# Mutating a nanobody against an ArsR/SmtB family transcription factor

The binder covered a mixed polar and nonpolar surface on an ArsR/SmtB family transcription factor from an unclassified Roseibium. This surface comprised helical segments, neighboring strands and their connecting loops. The binder was a 116-residue nanobody (VHH), numbered sequentially along its chain, as was the target, rather than by an antibody scheme.

Target sequence: MDRAFHALGDGTRREIISMLARSGAQSANQLRAPFNVAQPTISKHLKVLETAGLVRREVAGRVHLFHLETAPLQQAEDWIASHRSFWEGTLRRLDQFVGATDPEDGTS

Starting nanobody: EVQLVESGGGLVQAGGSLGLSCSASGLILSELLTGWYRQAPGKQREFVARITGSGRTGYADTVKGRFTISRDNAKNTVYLQMNSLKPEDTAVYYCSSDESDDRMYWGQGTLVTVSS

Folding the sequences together gives this model.
């Protein structure tokens, strides 16, 4: 869980996940193509994703293919959904109490 | 010298079909991961399809069921058969091949225009 949220905290890593979801397994070169970044940058992101269990690598000849693993994403989604339900309930109770237009969100 | 050359682009009506070819020199495509990308004006280059050295294929969701990638090892050529074409398939199509995790070669591109 914690490694999945850490891995999802970076915009580039979220886009890599989106690419794998849309297109299936891809090589590091394929994932790098739309970003125009150096290969070591993509490799570092893929390592973080791999350590978090969000991707796995497969040897395909002279390259690795990276596959999306959905189980950790489902766990993160479940956590987010539970907190969204909490916020929706809190805002509804606050609205009922004051008819408010300014619900206070004092958390980060 | 490594060279990838795309051919087969052109103008086609929506619903039609078009076949693209990518011929390689200086690379043996039966041992490499080869793919097709496309880039519409003002957009990022996007993945379309790939074929591995062992022949396993993969496709972007937007083309699944309509496009087919294949390879002729004797001709050292990879193909992209595009069926049920839509105007949003209009793009320059590029062939690519991964020689290693950190080396990828690109062709010059071939234009596909799908008219409505």

All structures and binding effects described here were computed, and none was measured in a laboratory. Each design added mutations to the incumbent, the best design so far, and replaced it only if predicted to be better. Mutations were always in the binder, and residues of the other chain are identified as the target's.

## 1. Ser100Thr + Asp101Glu

In CDR3, Ser100 and Asp101 both hydrogen-bonded through their backbones to target Asn29. Asp101 also lay against target Val63 and bonded to the backbone and side chain of target His64. The pair was predicted to be harmful. The new residues kept these contacts, but binder Asp98 lost its hydrogen bond to target Asn29, and binder Arg50 stopped packing against target Ala25. Larger side chains may have nudged a closely fitted loop, though neither mutation could be blamed alone.

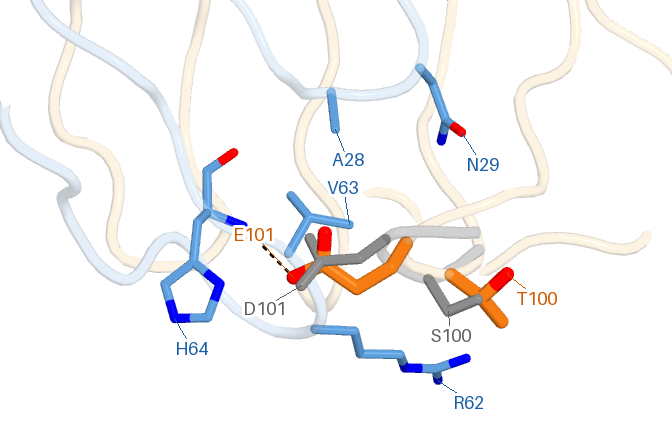
Ser100Thr + Asp101Glu near target Asn29, Val63 and His64, with old side chains in gray, new ones in orange and target residues in blue. The close-ups each come from a single predicted structure, whose polar contacts are dashed; the discussion ignores those that don't recur across predictions.

## 2. Thr52Leu

Thr52, in CDR2, only grazed target Leu65. Leucine here was predicted to be helpful, and the design became the incumbent. Leu52 packed against target Leu65, while binder Leu33 gave up target Val63 and Leu65, and binder Arg50 no longer packed against target Ala25. The longer nonpolar side chain probably covered this hydrophobic patch well enough to outweigh those losses.

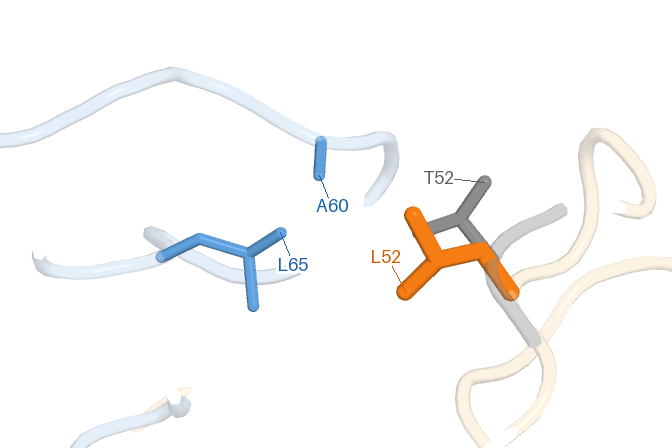
Thr52Leu beside target Ala60 and Leu65.

## 3. Leu32Lys + Leu33Gly

In CDR1, Leu32 rested against target Arg62, and Leu33 now lay against target Gln30. Together the mutations were predicted to be very harmful. Lys32 placed a positive charge near target Arg62, whose salt bridge passed from binder Glu31 to binder Glu99, and Gly33 made no lasting contact. Lost nonpolar packing, charge repulsion and a looser backbone could all have contributed.

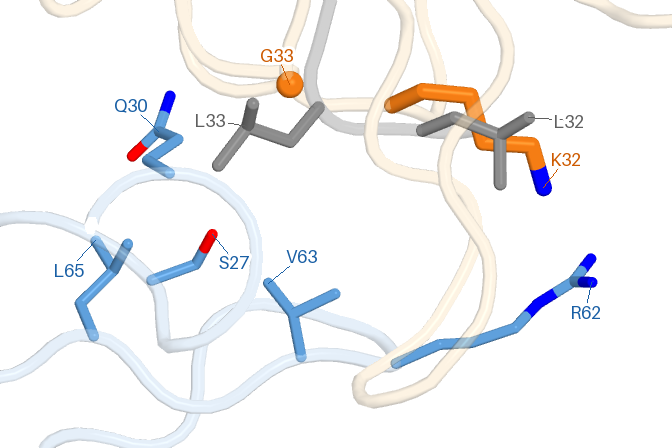
Leu32Lys + Leu33Gly with target Gln30, Arg62, Val63 and Leu65.

## 4. Arg56Tyr

Arg56, in CDR2, formed a salt bridge with target Glu58. Its replacement was predicted to be harmful. Tyr56 found no stable partner on the target, suggesting that the acidic residue on this strand was better served by a long, positively charged side chain than by a neutral ring.

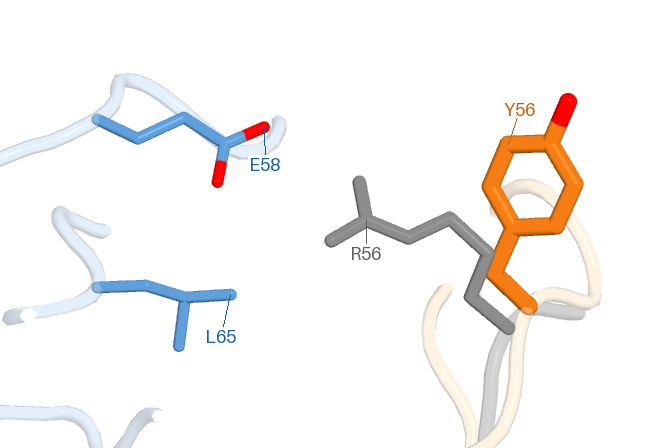
Arg56Tyr near target Glu58 and Leu65.

## 5. Arg50Ala + Asp101Tyr

Arg50, in CDR2, hydrogen-bonded to the backbone of target Ala25. Asp101 bonded to target Asn29, Gln39 and His64 and packed against target Val63 and His64. The combination was predicted to be severely harmful. No reliable binding arrangement emerged, so new contacts could not be assigned. Alanine could not supply the side-chain bond, and tyrosine may have been too bulky for the aspartate's place.

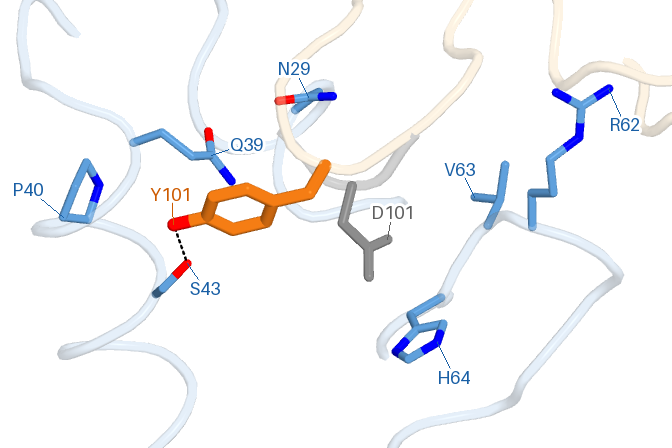
Asp101Tyr among target Asn29, Gln39, Val63 and His64.

## 6. Tyr59Phe

Tyr59, in CDR2, had only marginal contact with target Arg22 and Ser23. Removing its hydroxyl was predicted to be harmless but brought no gain, so tyrosine stayed. Phe59 still brushed target Ser23, and the hydroxyl appeared to contribute little at this edge of the interface.

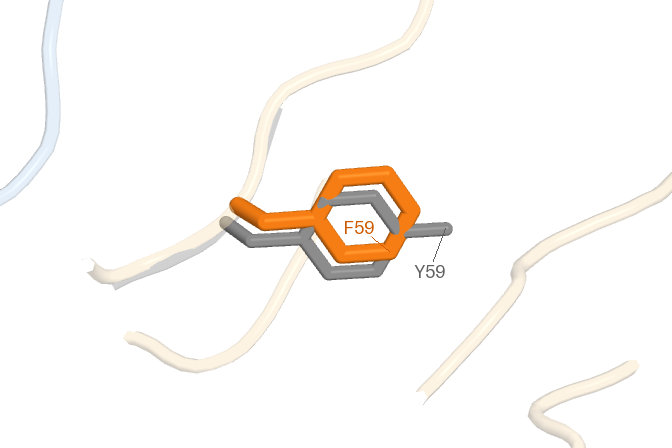
Tyr59Phe, with no target residue close enough to be drawn.

## 7. Met104Gln

Met104, in CDR3, lay against target Asn29. The mutation was predicted to be helpful and was carried forward. Gln104 kept that contact, and the differences appeared elsewhere: binder Leu33 regained target Val63, binder Arg50 met target Leu65, and the backbone bond of binder Asp61 moved from target Arg22 to Ser23. Binder Trp106 left target Ala33. Since the local contact did not explain the gain, a small resettling of the whole interface may have been responsible.

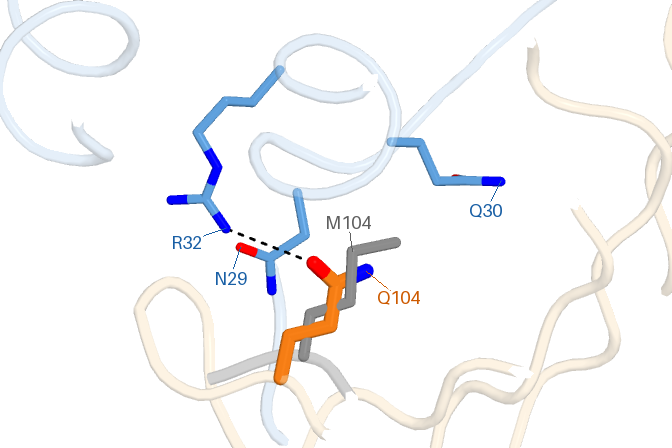
Met104Gln beside target Asn29, Gln30 and Arg32.

## 8. Arg50Tyr + Arg103His

Arg50 bonded to the backbone of target Ala25 and packed against target Gln30 and Leu65, whereas Arg103, in CDR3, scarcely reached target Asn29. This pair was predicted to be helpful, making a new incumbent. Tyr50 preserved the arginine's contacts, His103 remained peripheral, and binder Asp61 added a side-chain hydrogen bond to target Ser23. A rigid ring tipped with a hydroxyl plausibly suited a site that offered both packing and a backbone partner, but the credit could not be divided between the mutations.

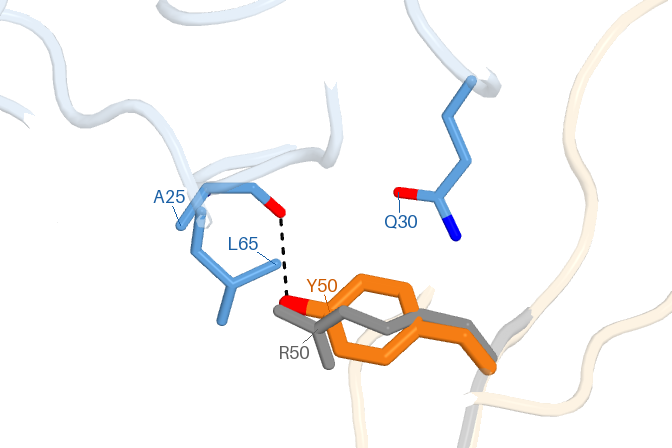
Arg50Tyr with target Ala25, Gln30 and Leu65.

## 9. Asp102Asn

Asp102, in CDR3, sat against target Gln39. The change to an amide was predicted to be harmless, with no advantage over the incumbent, and was not kept. Asn102 made the same contact, which suggested that the negative charge mattered little here.

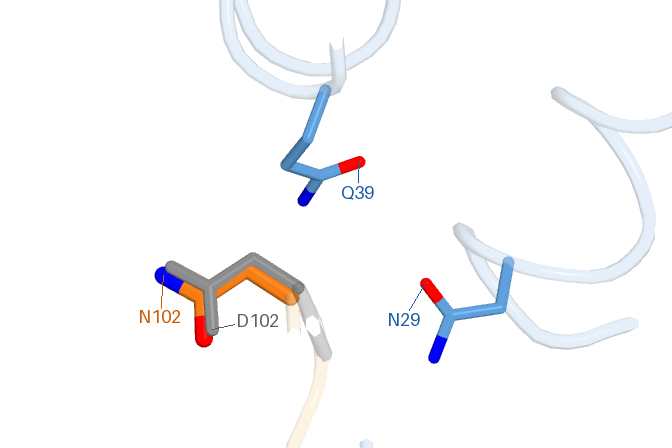
Asp102Asn near target Asn29 and Gln39.

## 10. Leu32Trp + Leu52Ile

Leu32 contacted target Arg62, and Leu52 covered target Ala60 and Leu65. Changing both was predicted to be strongly harmful. Trp32 stayed against target Arg62, but Ile52 traded the leucine's partners for target Val63. Binder Leu33 picked up target Gln30, while binder Asp101 lost target Val63 and binder Asp61 lost its bonds to target Ser23. Either the bulky ring or isoleucine's branching near the backbone may have shifted the binder, even though both positions remained hydrophobic.

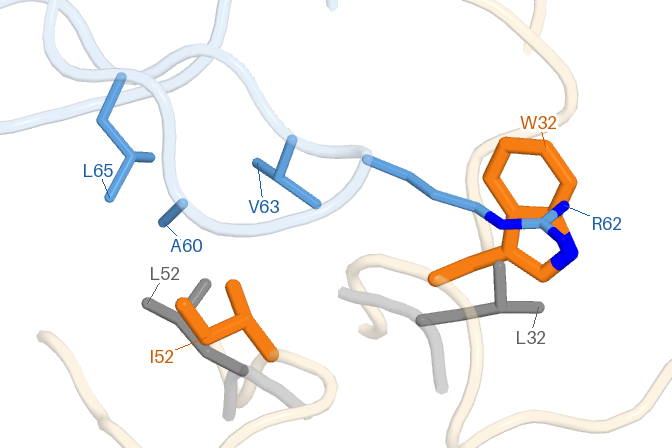
Leu32Trp + Leu52Ile with target Ala60, Arg62, Val63 and Leu65.

## 11. Asp101Glu

Asp101 bonded through its backbone to target Asn29 and Gln39, packed against target Val63 and His64, and bonded to the backbone and side chain of that histidine. Lengthening it by one methylene was predicted to be very harmful. Glu101 retained only packing and a side-chain bond with target His64. Binder Leu52 left target Ala60 and binder Asp61 lost its side-chain bond to target Ser23, although binder Arg45 reached target Ala33. With the charge unchanged, the extra length was the likely problem, as it may have been in design 1.

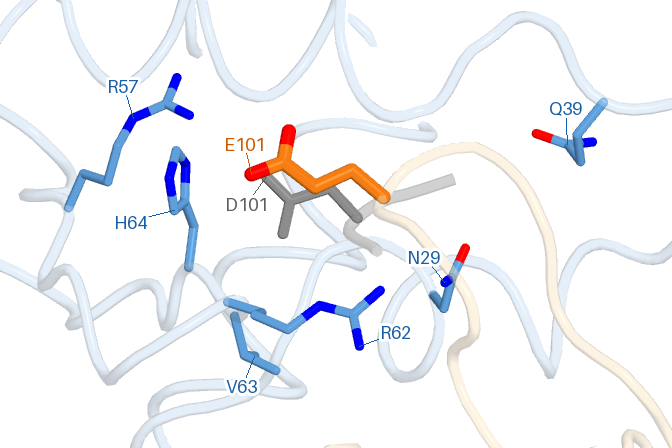
Asp101Glu among target Asn29, Gln39, Val63 and His64.

## 12. Asp101Asn

The same aspartate, with its contacts to target Asn29, Gln39, Val63 and His64, was exchanged for a neutral residue of similar size. This was predicted to be harmful, though less so than glutamate. Asn101 kept everything except the hydrogen bond to the side chain of target His64. Aspartate's size thus appeared to position the loop, while its carboxylate made the better partner for the histidine.

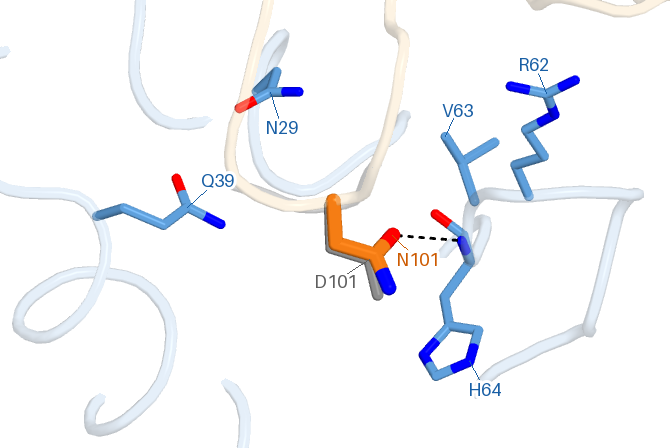
Asp101Asn beside target Asn29, Gln39, Val63 and His64.

## 13. Glu31Asp

Glu31, in CDR1, formed a salt bridge with target Arg62. Shortening it was predicted to be harmless, and with nothing gained the incumbent stood. Asp31 hardly reached the arginine, so the bridge seemed to be worth little, perhaps because water competes well for exposed charges.

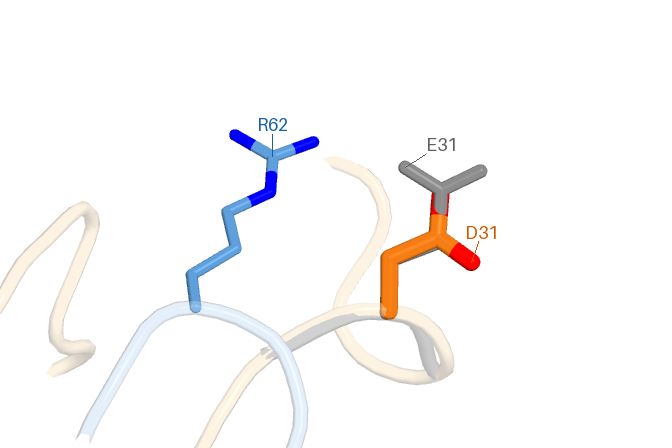
Glu31Asp and target Arg62.

## 14. Tyr50Ser

Tyr50 bonded to the backbone of target Ala25 and lay against target Gln30 and Leu65. Serine in its place was predicted to be harmful. Ser50 kept only a faint contact with target Gln30. Binder Asp61 returned from target Ser23 to the backbone of target Arg22, and binder Trp106 regained target Ala33. A hydroxyl was apparently not enough without a side chain long enough to deliver it and fill the space, as both tyrosine and arginine had done.

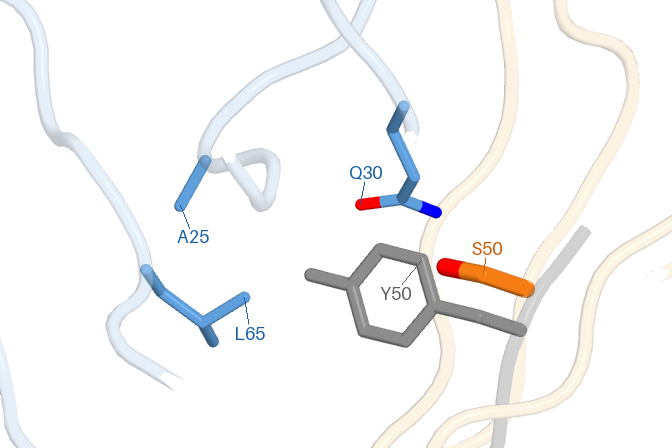
Tyr50Ser near target Ala25, Gln30 and Leu65.

## 15. Leu32Glu

Leu32 packed against target Arg62. An acidic residue here was predicted to be highly harmful. Glu32 did form a salt bridge with the arginine, and no other contact changed, so the contacts alone did not account for the loss. Leucine may have supported the shape of CDR1 or shielded the arginine's aliphatic stem. A need for its particular size and nonpolar character would also fit the designs containing Lys32 and Trp32.

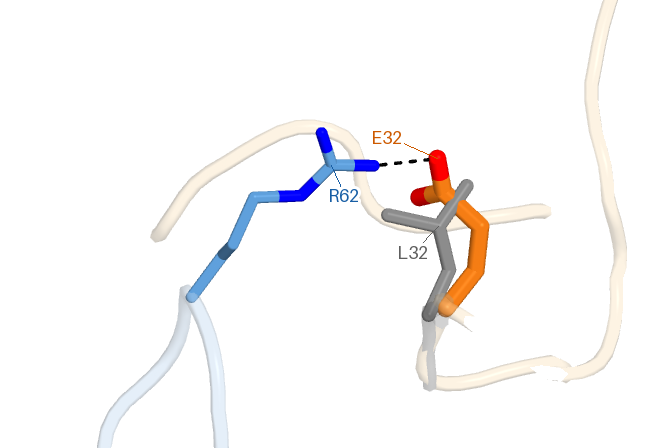
Leu32Glu and target Arg62.

## 16. Tyr59Val + Asp101Pro

Tyr59 lightly touched target Ser23, while Asp101 engaged target Asn29, Gln39, Val63 and His64. The two mutations were predicted to be severely harmful, and the complex could not be modelled with confidence. Proline lacks both a carboxylate and a backbone NH, and it restricts loop shape. That made it the likelier cause, although loss of the ring at position 59 was not tested separately.

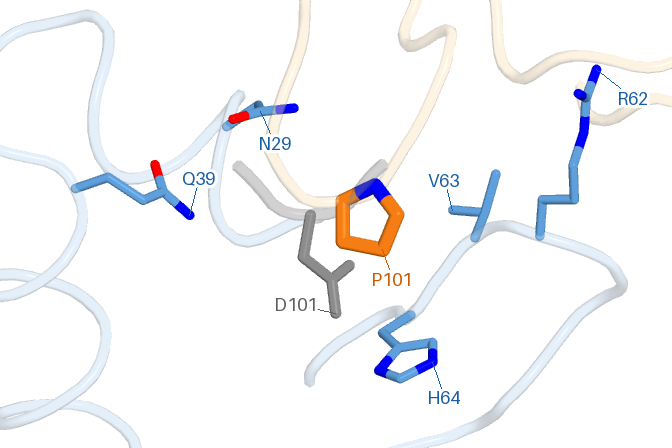
Asp101Pro with target Asn29, Gln39, Val63 and His64.

## 17. Asp98Glu + Ser100Ala

Asp98, in CDR3, both packed against and hydrogen-bonded to target Asn29, which also bonded to the backbone of Ser100. This design's mutations were predicted to be very harmful. The binder's placement became uncertain, leaving no contacts to interpret. A longer acid may have crowded the asparagine, or the serine hydroxyl may have been needed to hold the loop's shape.

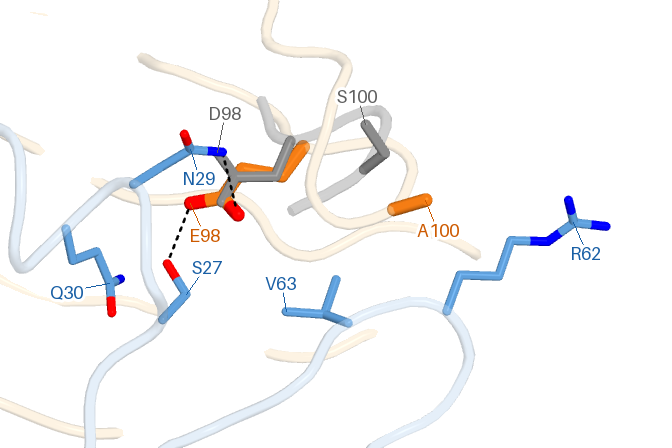
Asp98Glu + Ser100Ala near target Ser27, Asn29 and Gln30.

## 18. Asp98Gln + Asp101Pro

Asp98 and Asp101 flanked target Asn29, and Asp101 also held target Gln39, Val63 and His64. Replacing both was predicted to be strongly harmful, again without a dependable model of the complex. The loop had probably lost the short polar side chains that organized it. Because design 16 also contained Pro101, this result said little about Gln98 itself.

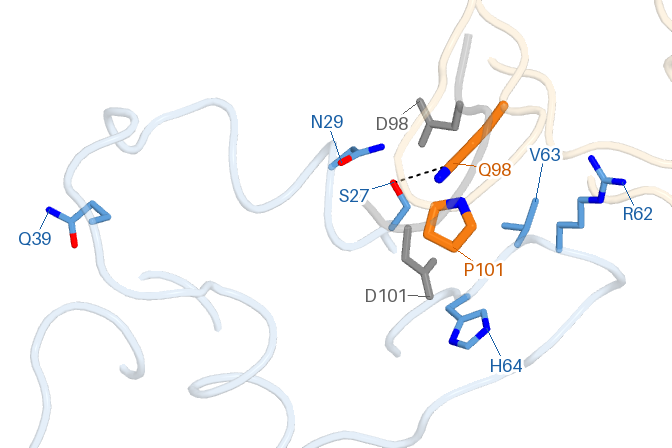
Asp98Gln + Asp101Pro with target Ser27, Asn29, Gln39 and His64.

## 19. Ser100Asp + Gln104Thr

Ser100 made a backbone hydrogen bond to target Asn29, and Gln104 packed against the same residue. The pair was predicted to be highly harmful. Asp100 lost the bond and only skimmed target Asn29, Arg62 and Val63, whereas Thr104 gained a hydrogen bond to target Asn29. Binder Asp102 left target Gln39, and binder Asp61 lost its side-chain bond to target Ser23. Another negative charge in an already acidic loop may have distorted it, but the two effects were not separated.

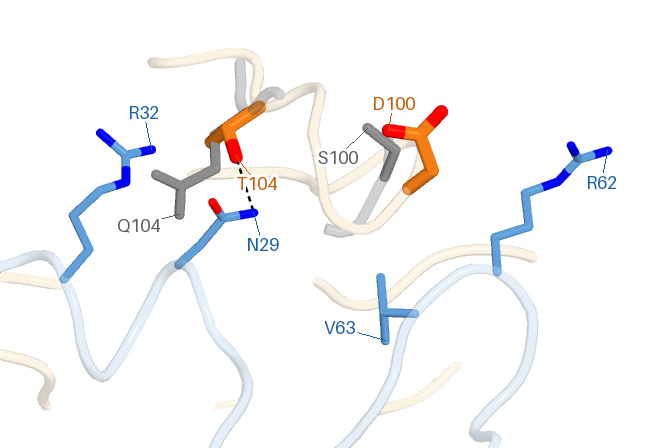
Ser100Asp + Gln104Thr around target Asn29, Arg32, Arg62 and Val63.

## The best design and what the target favored

Design 8 was the best overall, carrying Arg50Tyr + Thr52Leu + Arg103His + Met104Gln. It was predicted to be far better than the starting nanobody, and its interface was modelled with confidence.

Final nanobody: EVQLVESGGGLVQAGGSLGLSCSASGLILSELLTGWYRQAPGKQREFVAYILGSGRTGYADTVKGRFTISRDNAKNTVYLQMNSLKPEDTAVYYCSSDESDDHQYWGQGTLVTVSS

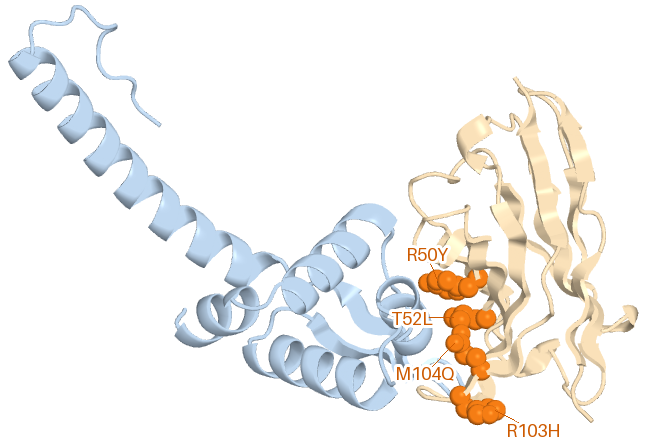
The final complex, with the target in pale blue, the binder in pale orange and side chains that differ from the start as orange spheres.

The predictions favored a CDR3 fitted closely around target Asn29 and His64. Binder position 101 had the clearest requirement, a short, negatively charged aspartate. Asp98 and Ser100 were best retained, although they were changed only in pairs, and glutamine was preferred to methionine at 104.

Around target Leu65, the predictions favored leucine at binder position 52 and a large side chain at 50 that could also bond to the backbone of target Ala25, with tyrosine present in the best design. They also favored leucine at 32 against target Arg62 and arginine at 56 opposite target Glu58. Framework residues Tyr37, Gln44, Phe47 and Asp61 completed the modelled interface but were never mutated. Binder positions 31, 59 and 102 tolerated conservative changes without benefit.

The changes to avoid, according to these predictions, were lengthening or neutralizing Asp101, shrinking position 50, removing the charge at 56, and trading the leucine at 32 for a charged residue, even one able to form a salt bridge.